Target, a sulfurtransferase from Actinomycetota: MVTPAEEQPETITVDAWLTGARASLDRVQPQDLAQEIADGAIVIDTRDSADREAEGALPGAVIVTRNVLEWRMSPSSPTRLEGITADSRVIIVCNDGFSSSIAAAGLHDLGLPRATDLVGGYRAWRAAGN

Starting antibody Fv: VH: EVQLVQSGAEVKKPGSSVKVSCKASGGNVRRSQISWVRQAPGQGLEWMGAIFLLHGRTNYAQKFQGRVTITADESTSTAYMELSSLRSEDTAVYYCARRGRFSPLLRYWGQGTLVTVSS VL: NFMLTQPHSVSESPGKTVTISCTRSSGSTDPLIVQWYQQRPGSAPTTVIYENSKRPSGVPDRFSGSIDSSSNSASLTISGLKTEDEADYYCQSVDTSTRNFIFGGGTKLTVL

The site includes helical residues from Asp15 to Ser24 and from Ile102 to Asp109, plus loops carrying Glu6, Asp26, Pro113 and Arg114. Antibody residues are marked HC (heavy chain) or LC (light chain), and unmarked residues belong to the target. Numbering is sequential along each chain. All structures and outcomes here are computational estimates, with nothing measured.

Q: How do HC H55L and LC T96Y affect the starting sequence?

A: The design ranks far worse. In the parent sequence, HC His55 rests against Pro113 and LC Thr96 against Arg22. The variant cannot be placed reliably, so its contacts offer no explanation.

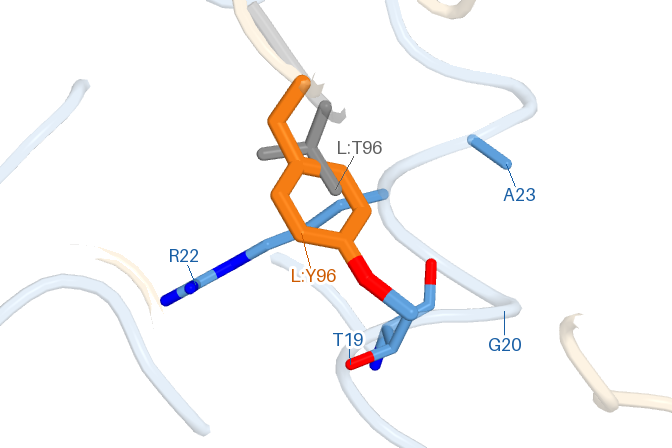
LC T96Y beside Thr19, Gly20, Arg22 and Ala23, with the old side chain gray, the new one orange and target residues blue. Each close-up shows one of several predicted models, with close polar atoms joined by dashes; the text goes by what most predictions agree on, which may be fewer bonds.

Q: What about HC R31E with LC T96M?

A: This pair is predicted to be deleterious. HC Arg31, in CDR-H1, forms a salt bridge with Asp109, whereas glutamate puts two negative charges together, a plausible cost. LC Met96 reaches Thr19 as well as Arg22, and the pose shifts.

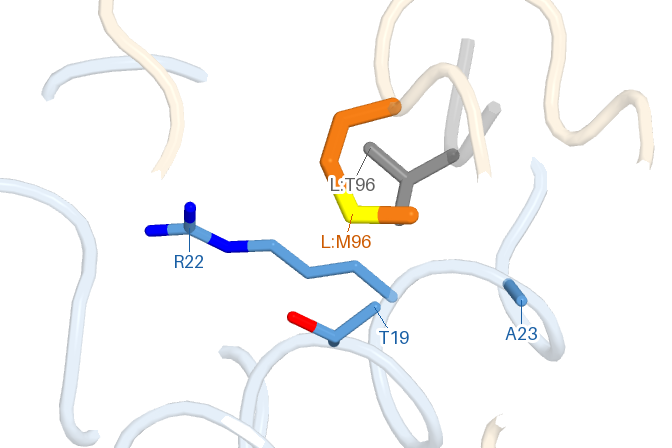
LC T96M beside Thr19, Arg22 and Ala23.

Q: What happens with HC R31L and HC R99L?

A: By the model, binding is far less likely. Leucine can reproduce neither the HC Arg31 salt bridge to Asp109 nor the hydrogen bond from HC Arg99, in CDR-H3, to the Gly20 backbone. These losses may matter, but no dependable pose emerges.

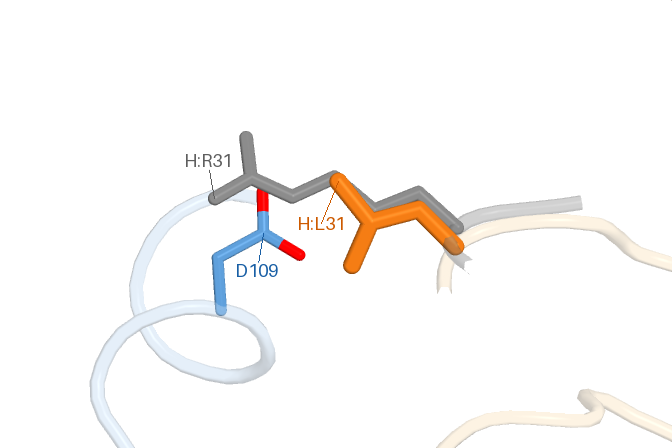
HC R31L near Asp109, with the variant laid onto the earlier pose.

Q: How do HC R99W and LC I33V fare?

A: They rank better, giving a new parent sequence. HC Trp99 trades the Gly20 bond for packing against Ala23, while the smaller LC Val33 keeps Asp15 and Ala16 but leaves Thr19. In a shifted pose, HC Arg101 pairs with Asp109 and HC Phe102 meets Trp17. The gain may come from this reseating of CDR-H3.

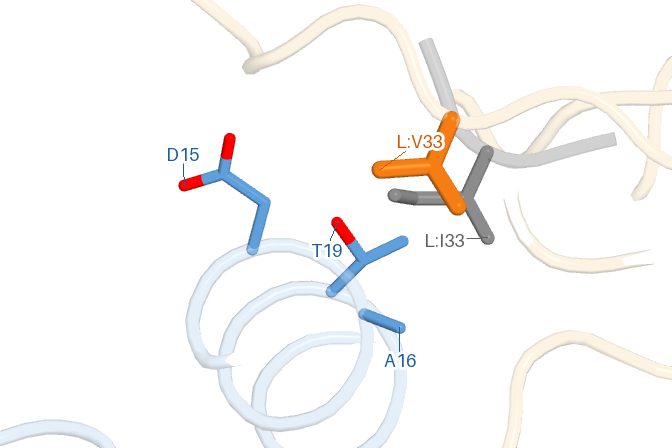
LC I33V beside Asp15, Ala16 and Thr19.

Q: What follows from HC L54I and HC W99R?

A: The design is predicted to bind more tightly, and both substitutions carry forward. Back at HC 99, arginine donates hydrogen bonds to the Gly20 backbone and Ser24 in place of tryptophan's Ala23 contact. HC Ile54 gives up leucine's packing against His108 and Asp109, while HC Arg101 adds a backbone bond to Ser24. The added bonds may outweigh the lost packing.

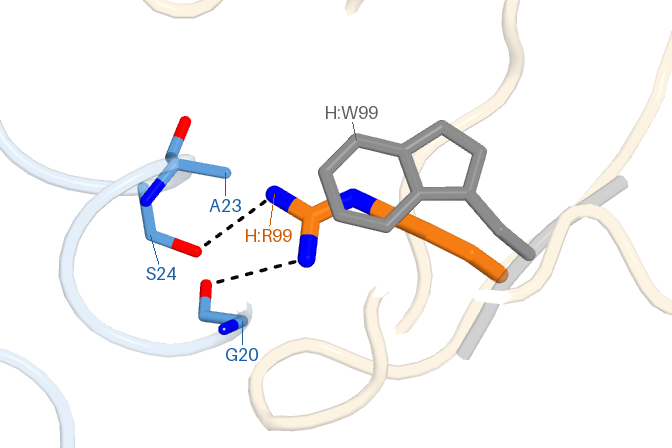
HC W99R beside Gly20, Ala23 and Ser24.

Q: What do HC Q33E and HC L105V do?

A: They are predicted to be neutral and are not kept. Neither original residue holds a steady contact, and the replacements only graze Ala23 and Gln8, respectively. The HC Arg31 salt bridge disappears without an evident net cost.

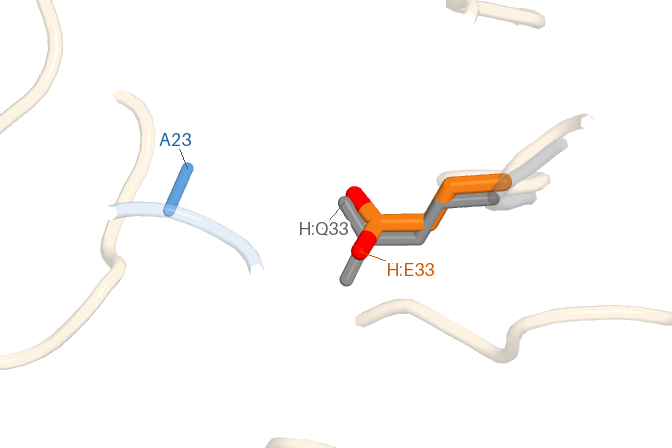
HC Q33E near Ala23.

Q: How do HC R57K and HC R99K compare with the parent sequence?

A: They rank far worse, although charge is conserved. HC Lys57 keeps the Asp26 salt bridge but loses Pro113. HC Lys99 still bonds to Gly20 but no longer to Ser24, and HC Arg101 loses contacts too. Arginine's broad, branched tip may bridge partners that lysine's single amine cannot.

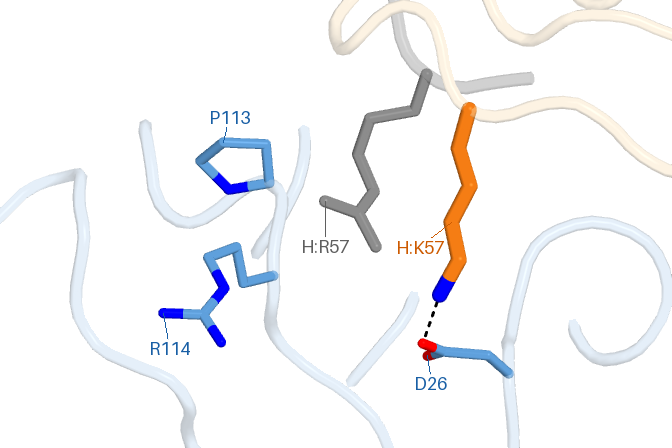
HC R57K beside Asp26, Pro113 and Arg114.

Q: And HC R99H with LC R99L?

A: Predicted binding is much weaker. HC His99 makes neither of arginine's hydrogen bonds. LC Arg99, in CDR-L3, lies along Ala23, Leu25 and Asp26, but leucine retains only Asp26, and the pose moves. Shorter reach at either position could be responsible.

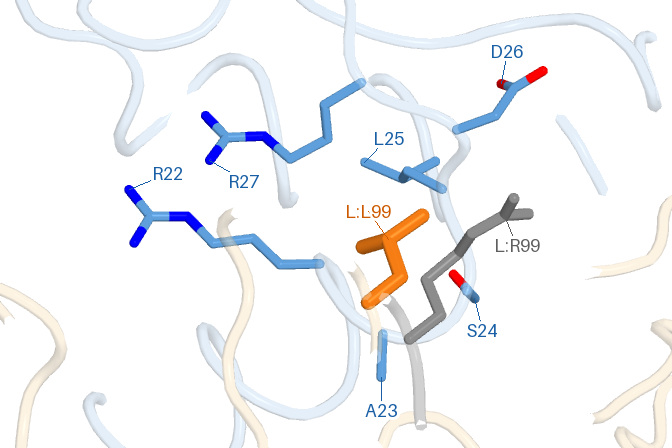
LC R99L beside the target stretch from Arg22 to Arg27.

Q: What is the effect of HC G27N and HC R99L?

A: The pair is predicted to be strongly deleterious. HC Gly27 only brushes Glu6, and asparagine finds no steady partner. HC Leu99 loses the Gly20 and Ser24 bonds, and HC Arg101 loosens at Ser24 and Ala105, making CDR-H3 the likelier source of the penalty.

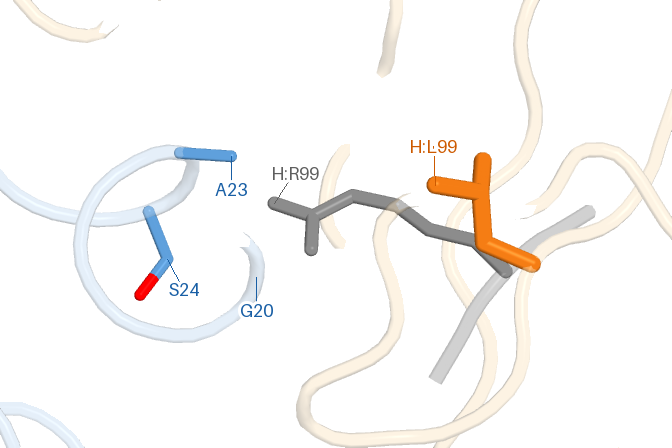
HC R99L beside Gly20, Ala23 and Ser24.

Q: How does a design with HC R98K and LC Y50R rank?

A: It ranks worse. At framework position LC 50, a hydrogen bond to Glu10 becomes a salt bridge, but HC Lys98 loses arginine's bridge to Glu6. The pose shifts and HC Arg101 sheds contacts, so the new charge pair may come at the expense of the overall fit.

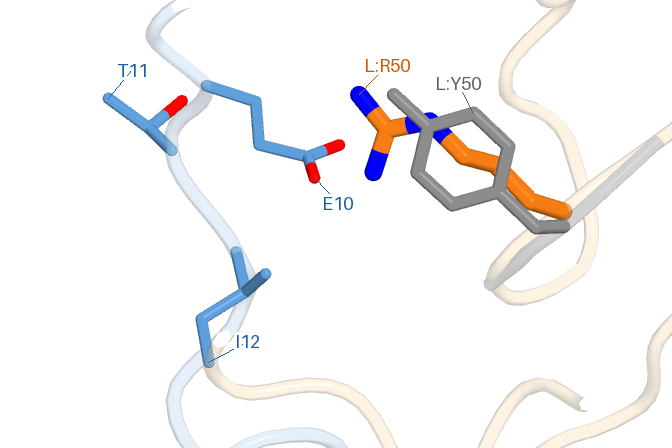
LC Y50R beside Glu10, Thr11 and Ile12.

Q: What comes of HC R107Y and LC T96H?

A: The model makes this design far less likely to bind. HC Tyr107 bonds to the backbone from Ala5 to Glu7, where arginine has no steady contact, and LC His96 adds hydrogen bonds to Thr19 and Arg22. Packing at Pro113 and Ala105 is lost elsewhere, but the contacts do not readily explain so large a drop.

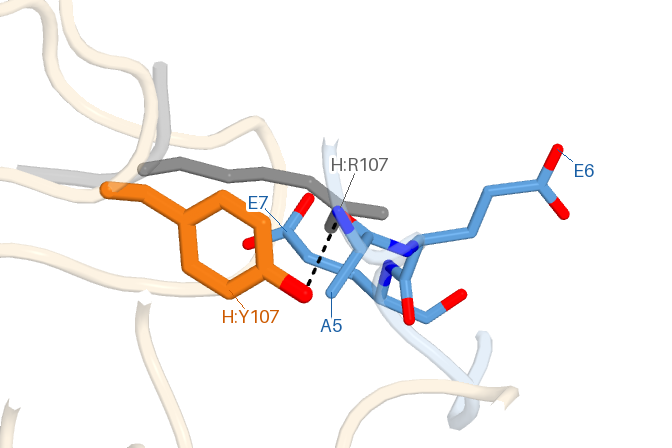
HC R107Y beside Ala5, Glu6 and Glu7, with the old binder laid onto the new pose.

Q: What about HC G26K and HC Y108V?

A: The ranking is about the same, and the parent sequence stays. HC 26 has no steady contact as either residue, and valine at HC 108 removes only a glancing touch on Glu6, so little seems to be at stake.

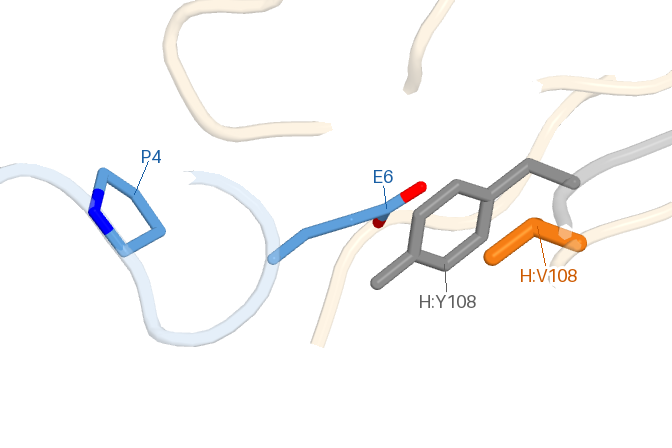
HC Y108V near Pro4 and Glu6.

Q: How do HC R101S and LC V94L fare?

A: The design is predicted to bind more weakly. HC Ser101 keeps the backbone bond to Ser24 but lacks arginine's packing against Ala105, hydrogen bond to His108 and salt bridge with Asp109. LC Leu94 adds Ala23 to the existing Thr19 contact, apparently too little to compensate.

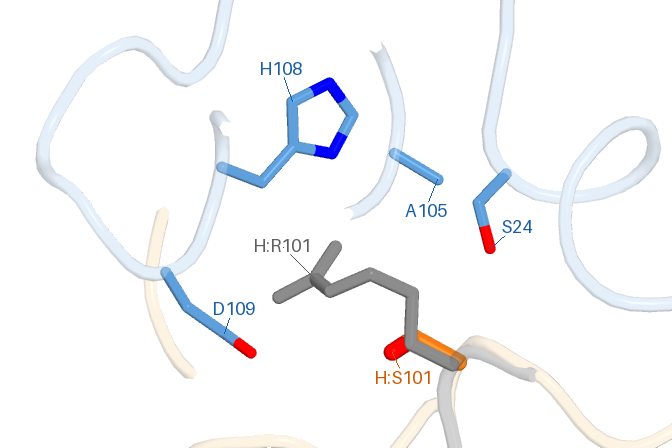
HC R101S beside Ser24, Ala105, His108 and Asp109.

Q: What happens with HC T58A and HC S103D?

A: The pair is predicted to be beneficial and is kept. HC 58 has no steady contact before or after, and HC Asp103 just grazes Gly20, where serine grazes Ile12 too. The effect may be indirect, since neighbours gain packing: HC Arg101 against Asp109, HC Phe102 against Ile102 and HC Pro104 against Thr19.

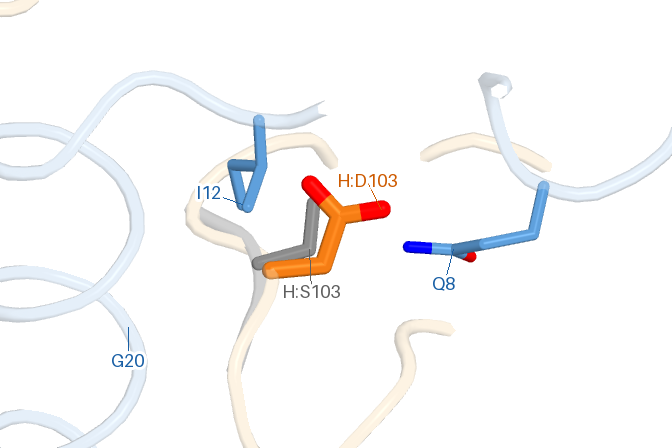
HC S103D near Gln8, Ile12 and Gly20.

The best design ranks far better than the start and has a confidently predicted interface. It carries HC L54I, HC T58A, HC S103D and LC I33V: VH: EVQLVQSGAEVKKPGSSVKVSCKASGGNVRRSQISWVRQAPGQGLEWMGAIFLIHGRANYAQKFQGRVTITADESTSTAYMELSSLRSEDTAVYYCARRGRFDPLLRYWGQGTLVTVSS VL: NFMLTQPHSVSESPGKTVTISCTRSSGSTDPLVVQWYQQRPGSAPTTVIYENSKRPSGVPDRFSGSIDSSSNSASLTISGLKTEDEADYYCQSVDTSTRNFIFGGGTKLTVL

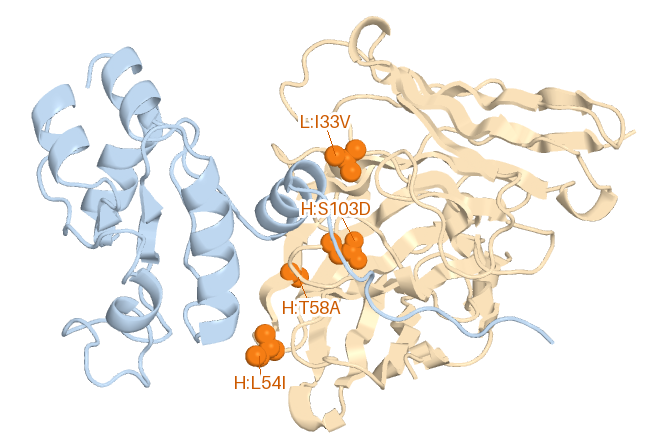
The final complex, with the target pale blue, the binder pale orange and side chains that differ from the start as orange spheres.

The predictions favor a CDR-H3 that spans both helical stretches. Arginine at HC 99 bonds to Gly20 and Ser24, arginine at HC 101 reaches His108 and Asp109, and an aromatic ring at HC 102 covers Trp17, Ala21, Ile102 and Ala105. Compact side chains at HC 104, LC 33 and LC 96 line the helix from Asp15 to Arg22, while the long LC Arg99 extends toward Asp26.

Because the substitutions come in pairs, blame for any one is tentative. The predictions disfavor designs with lysine, histidine or leucine at HC 99, although one with tryptophan ranks well. They also disfavor those with larger residues at LC 96, serine at HC 101 or an acid at HC 31 facing Asp109. Preserving the CDR-H3 contacts appears more useful than adding bonds at the edge of the site.